User: The target is a bacterial DUF4279 domain-containing protein.

Target sequence: MRPVPATTTFLNLDLEIRSPHQLSGLVRALAPGAFALHEEPHFACLELSSWPTCVEPALMDFVGLIHALPEGARAAWDGCTQRRFDIGIQAGPEPASCVFKVPDVVVRQLASVGAELAFTVYAPEVTAR

Starting antibody Fv: VH: QVQLQESGPGLVKPSETLSLTCTVSGFSVSGADLHWVRQAPGKGLEWLGVITSSGDTTYNTPFTSRLTISVDTSKNQFSLKLSSVTAADTAVYYCARYYHHRLDHWGQGTLVTVSS VL: EIVLTQSPDFQSVTPKEKVTITCRASQSVSRVLHWYQQKPDQSPKLLIKHASHLMSGIPSRFSGSGSGTDFTLTINSLEAEDAATYYCQQAFSLPWTFGQGTKLEIK

The predicted pose of the binder on its target:
Amino acid sequence: MRPVPATTTFLNLDLEIRSPHQLSGLVRALAPGAFALHEEPHFACLELSSWPTCVEPALMDFVGLIHALPEGARAAWDGCTQRRFDIGIQAGPEPASCVFKVPDVVVRQLASVGAELAFTVYAPEVTAR
Amino acid sequence: QVQLQESGPGLVKPSETLSLTCTVSGFSVSGADLHWVRQAPGKGLEWLGVITSSGDTTYNTPFTSRLTISVDTSKNQFSLKLSSVTAADTAVYYCARYYHHRLDHWGQGTLVTVSS
Amino acid sequence: EIVLTQSPDFQSVTPKEKVTITCRASQSVSRVLHWYQQKPDQSPKLLIKHASHLMSGIPSRFSGSGSGTDFTLTINSLEAEDAATYYCQQAFSLPWTFGQGTKLEIK
């Protein structure tokens, strides 16, 4: 059976943070709801443990973890020089267009935690047919 | 479809340089991180190093003085050179693509034997 | 460097049995632990990423669990086609490392 060409899909949501201060306390405070993909003293990349399949719930869940941070960890978050949510998308040959919604309530929630939003779109893979 | 294919001499003499090329199709070498992994006969997998989409390289510690990974964007290829080889470098060599947090496509592998 | 130790090294199993393979890391790798299947004369194939995320097209009889230092790959009802060598791999910290492998044979 041949593989079916992939459709354009949401892959993942990554949180990238940078700080002049040590990040280990903040990373631990985001567990177990999130885990580090990569961690250095001043840079970390995290994903949700829940494996979300949609952009909006993923963003809301992550922002919820940040709102739930205890006071010291929230201060560490506020002190970051980069707070970026990166939406990963695999483009496919179908459909002709694909909409990924970030509703106004989600945009306001991102702003309330001082986070920027980025998109990484991976080009479609060529199929040999 | 994404494909990677190793090529190069199957036999290399001790003390010489092992040189392999990975030809890729279905994506651009500048669009992914590209890795080399090897497997000695009957043994497990050993990570050798990476060249990132930005051209930065990182090599596994035992190989830092002997290993060079480079890219040729005009040929859509990347390569491995391992200098001063010994019989311990006899292995199947794989090239692999790192894409979205994992090594998702591997070449078929090519056996390189280091022998007089 | 982070050493990954798998157990067992080898297991001969009867079809339909449940198989459990463990991987222990010398220090925490968070959940950044992958499982590969390698059949004879083939390149490795990614089964599970990030400890528990089953890759597309992989049968649901495969599952993974764990975080930190202790990880498990489970095959709930072994099929003849599952005879292979299985490797864990951490991608949390460079240099990346693999476990020594677990060979499964059908009995």

Expert: All structures and binding outcomes here are computed predictions, with no experiment behind them.

User: Numbering each chain sequentially, with H: for heavy, L: for light and no prefix for the target, is asparagine in place of L:Arg31 tolerated without loss of predicted affinity?

Expert: No, predicted affinity falls sharply. In CDR-L1, L:Arg31 rests against the target's Phe35. The mutant cannot be placed reliably on the target, so its contacts are unknown, but asparagine may be too short to cover that ring.

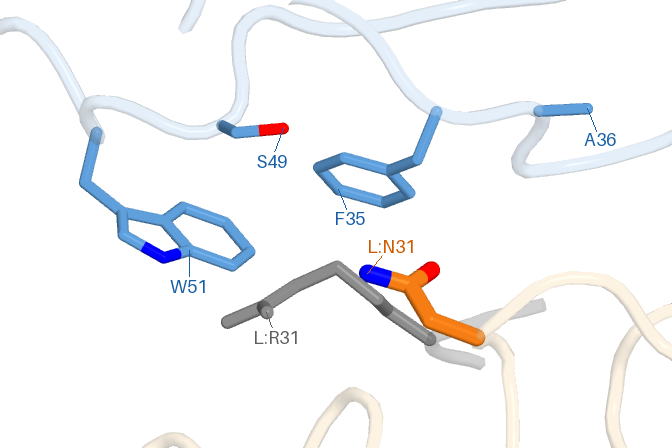
Asparagine (orange) in place of L:Arg31 (gray), with target residues Phe35, Ala36, Ser49 and Trp51 in blue. Throughout, dashed lines are the polar contacts of just the one model drawn; the text follows the consensus of the predictions, so the two can differ.

User: How would binding shift with arginine in place of H:Tyr99 and glycine in place of L:Phe92?

Expert: It is predicted to weaken greatly. H:Tyr99 hydrogen-bonds to Gln90 and lies against Tyr122, while L:Phe92 covers the strand from Ala36 to Glu39. With both rings gone, no dependable binding arrangement emerges, and the blame cannot be divided between them.

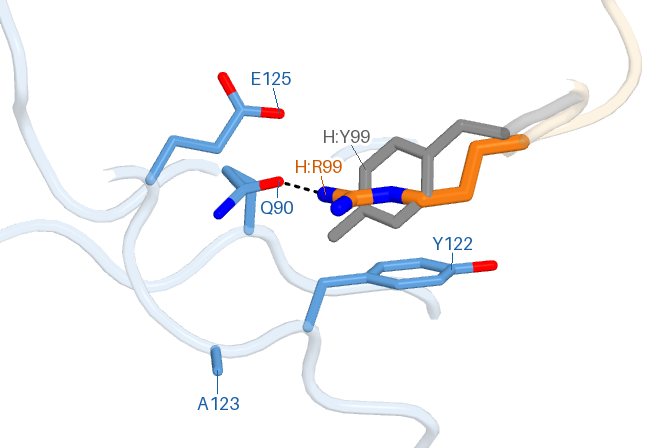
Arginine in place of H:Tyr99, with the target's Gln90, Tyr122 and Glu125.

User: Does lysine in place of L:Phe92 weaken or strengthen binding?

Expert: It weakens predicted binding severely, leaving the complex uncertain. Lysine could in principle pair with Glu39, but its flexible chain probably cannot replace a broad ring lying across Ala36, Leu37, His38 and Glu39.

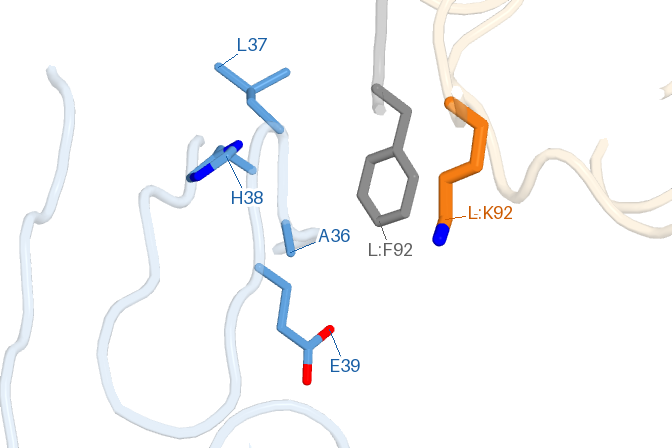
Lysine in place of L:Phe92, with target residues Ala36 to Glu39.

User: Were the binder to carry valine in place of H:His100 and arginine in place of L:His53, how would it fare?

Expert: Better than the start, by prediction, so this mutant becomes the baseline. In CDR-H3, valine gives up histidine's packing and hydrogen bond with Asn12 but keeps Leu11 and Tyr122, plausible partners for a nonpolar side chain. Its neighbour H:His101 gains packing against Asp14. In CDR-L2, arginine lies against Trp51, as histidine does. Neither replacement can be credited alone.

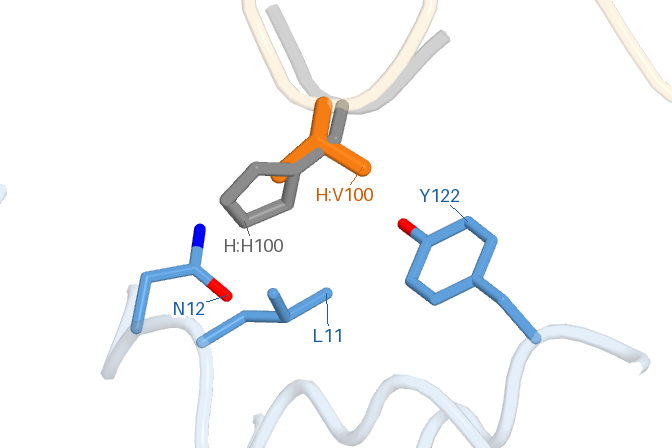
Valine in place of H:His100, with the target's Leu11, Asn12 and Tyr122.

User: Could arginine in place of H:Ser53 boost binding?

Expert: No, predicted binding stays about level, and serine is kept. This CDR-H2 serine has no lasting contact, and arginine only grazes Tyr122. Elsewhere, H:His101 loses its packing against Asp14, while the like charges of H:Asp104 and Glu125 separate, changes that might offset each other.

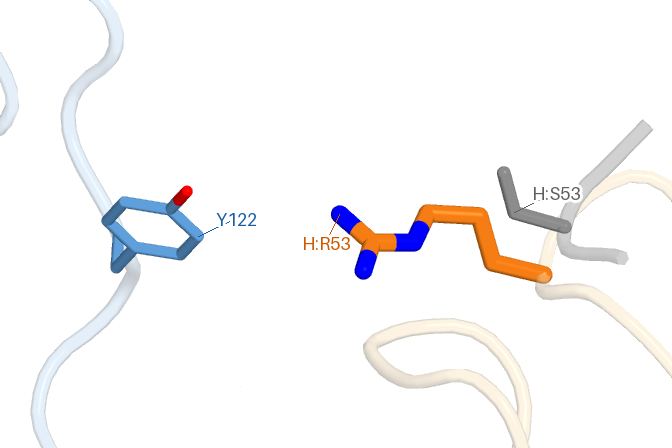
Arginine in place of H:Ser53, with the target's Tyr122.

User: Is threonine in place of L:Arg53 tolerated without loss of predicted affinity?

Expert: No, modelled affinity drops. Arginine lies against Trp51, whereas threonine hardly reaches it. A short, branched side chain seems to offer that large ring too little surface.

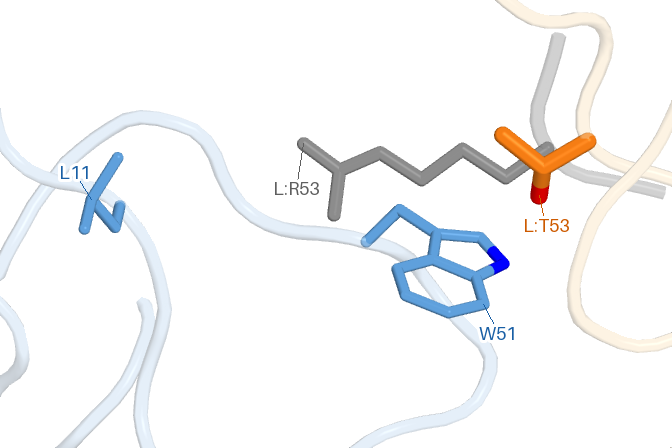
Threonine in place of L:Arg53, with the target's Leu11 and Trp51.

User: How would binding shift with glycine in place of H:Val100?

Expert: It is expected to weaken greatly. Valine's contacts with Leu11 and Tyr122 disappear, as does the packing of H:His101 against Asp14. Glycine probably leaves the hydrophobic patch uncovered and may also loosen the loop.

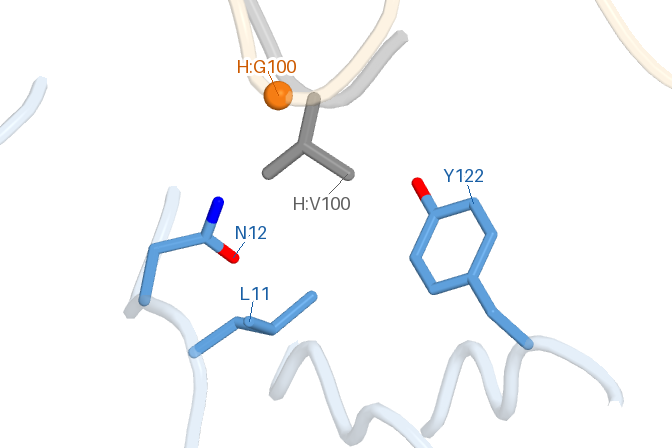
Glycine in place of H:Val100, with the target's Leu11, Asn12 and Tyr122.

User: Do asparagines in place of both H:Tyr98 and L:Phe92 weaken or strengthen binding?

Expert: They weaken predicted binding sharply, and no trustworthy complex results. H:Tyr98 has no stable target contact, so losing phenylalanine's cover of Ala36 to Glu39 is the likelier cause, although the tyrosine could support its own loop.

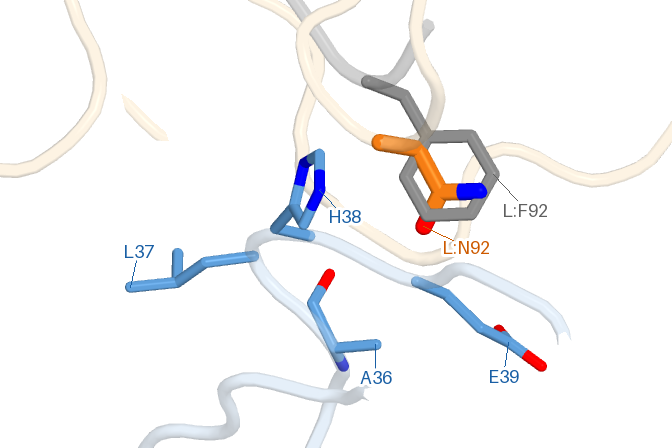
Asparagine in place of L:Phe92, with target residues Ala36 to Glu39.

User: With arginine in place of H:Gly26 and alanine in place of H:Val100, how would the binder fare against the baseline?

Expert: Worse, in the predictions. Glycine skims Glu125 and Val126, and arginine extends this to Thr127 and Ala128 without making firm contact. Alanine only brushes Leu11 and Tyr122, where valine sits snugly. That lost packing would fit the result for glycine at H:100, but the two replacements are not separated.

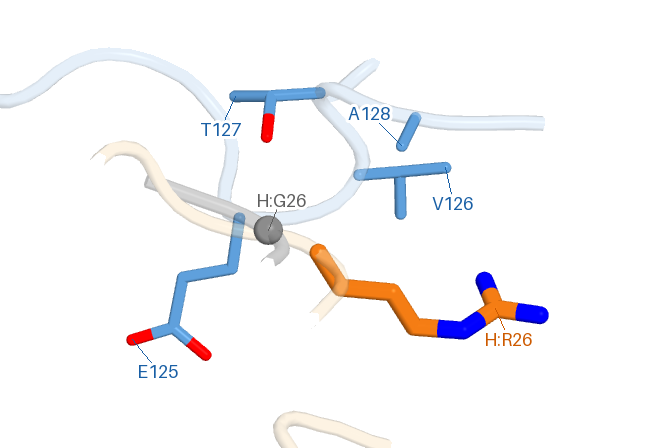
Arginine in place of H:Gly26, with target residues Glu125 to Ala128.

User: Could prolines in place of L:Ser56 and L:Phe92 boost binding?

Expert: No, computed binding is far weaker, with no reliable placement on the target. L:Ser56 only grazes Arg2, whereas L:Phe92 spans Ala36 to Glu39. Losing the ring probably matters most, though either proline might distort its loop.

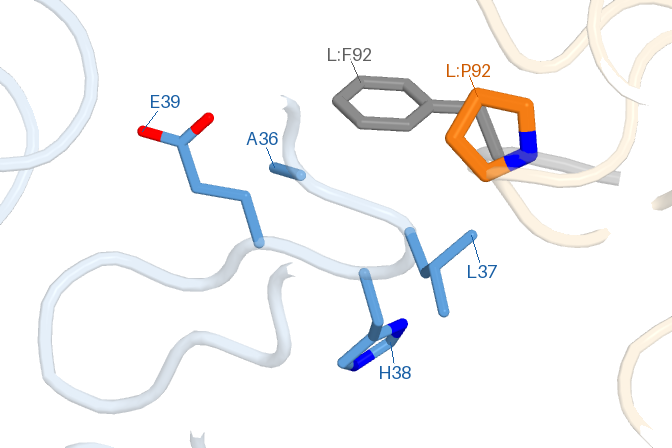
Proline in place of L:Phe92, with target residues Ala36 to Glu39.

User: Is glutamine in place of H:Arg102 tolerated without loss of predicted affinity?

Expert: Yes, predicted affinity even improves, and glutamine joins the baseline. Neither residue holds a steady contact with the target, and H:His101 loses its packing against Asp14, so the contacts do not explain the gain.

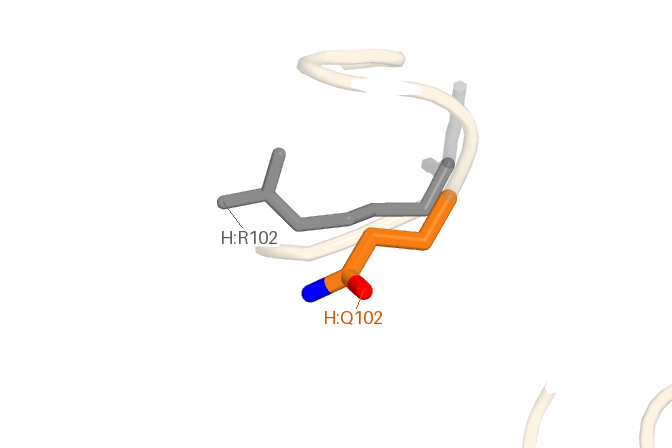
Glutamine in place of H:Arg102, with no target residue near enough to show.

User: How would binding shift with isoleucine in place of H:Val100 and lysine in place of L:Phe92?

Expert: It is predicted to weaken greatly. In this baseline valine meets Leu11 and phenylalanine covers Ala36 to Glu39, but the mutant's contacts are too uncertain to read. Lysine alone is already very damaging in the starting design, so this says little about isoleucine.

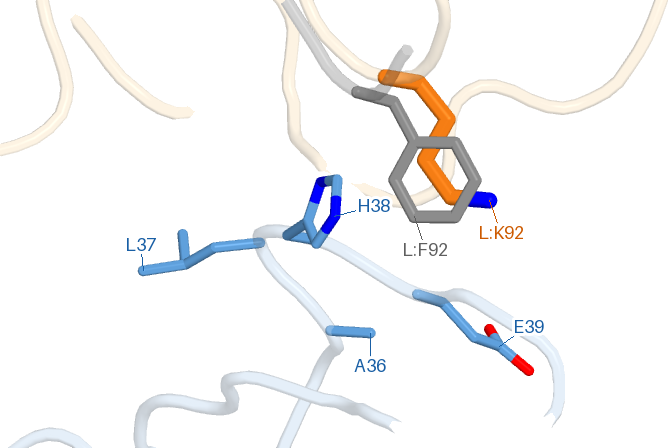
Lysine in place of L:Phe92, with the target's Ala36, Leu37, His38 and Glu39.

User: Does histidine in place of H:Gly26, together with arginine in place of L:Phe92, weaken or strengthen binding?

Expert: The pair weakens modelled binding severely. Histidine trades glycine's backbone hydrogen bond to Val126, present in this baseline, for packing against Val126 and Ala128. Arginine forms a salt bridge with Glu39, but phenylalanine's broad contact is gone, along with the hydrogen bond from L:Ser30 to the Ala36 backbone. The charge pair apparently cannot repay these combined losses.

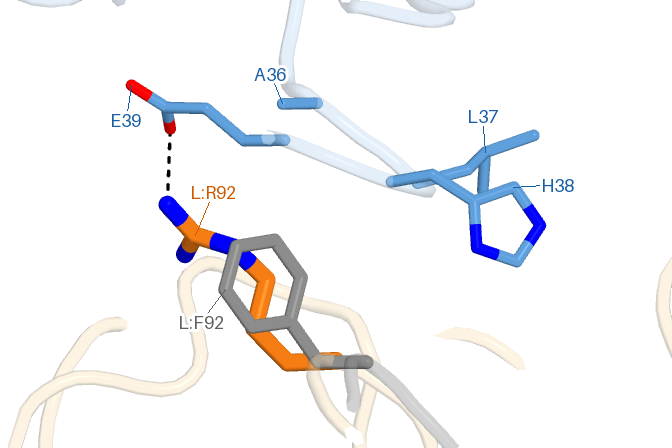
Arginine in place of L:Phe92, with target residues Ala36 to Glu39.

User: Were the binder to carry leucine in place of L:Ala91, how would it fare against the baseline?

Expert: Better, by prediction, and leucine is kept. Both residues only brush Leu37, so direct contact does not explain it. H:His101 regains its packing against Asp14, and the larger side chain may help position the neighbouring loops.

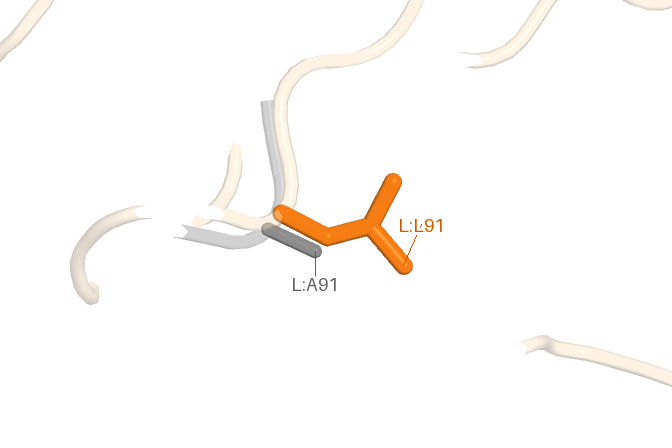
Leucine in place of L:Ala91, with no target residue near enough to show.

User: Which design is best overall, and what does this target want from a binder?

Expert: The best carries H:Val100, H:Gln102, L:Arg53 and L:Leu91. It is predicted to bind far better than the start, with a confidently modelled interface.

Its sequence: VH: QVQLQESGPGLVKPSETLSLTCTVSGFSVSGADLHWVRQAPGKGLEWLGVITSSGDTTYNTPFTSRLTISVDTSKNQFSLKLSSVTAADTAVYYCARYYVHQLDHWGQGTLVTVSS VL: EIVLTQSPDFQSVTPKEKVTITCRASQSVSRVLHWYQQKPDQSPKLLIKHASRLMSGIPSRFSGSGSGTDFTLTINSLEAEDAATYYCQQLFSLPWTFGQGTKLEIK

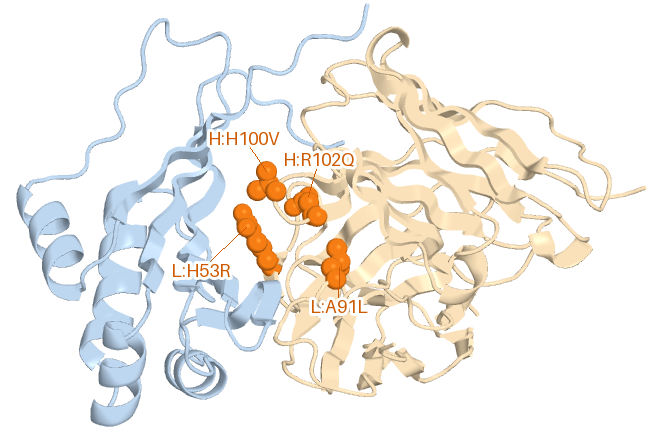
The whole final complex, with the target pale blue, the binder pale orange and side chains that differ from the start as orange spheres.

On the light chain, the predictions favor broad packing surfaces: phenylalanine at L:92 across Ala36 to Glu39, and long arginines at L:31 and L:53 against Phe35 and Trp51. L:Val32 and L:His50 add cover over Phe35 and Leu37, while L:Ser30 hydrogen-bonds to the Ala36 backbone.

On the heavy chain, they favor a nonpolar side chain such as valine at H:100 against Leu11, amid polar contacts. H:Arg97 pairs with Glu125, H:Tyr99 meets Gln90 and Tyr122, and H:His101 hydrogen-bonds to Asn12, Asp14 and Glu47, though none of these is varied alone. Glutamine at H:102 and leucine at L:91 are favored despite little or no direct contact.

The predictions argue against shrinking H:Val100, putting short polar residues at L:31 or L:53, and giving up the ring of L:Phe92, even for a salt bridge.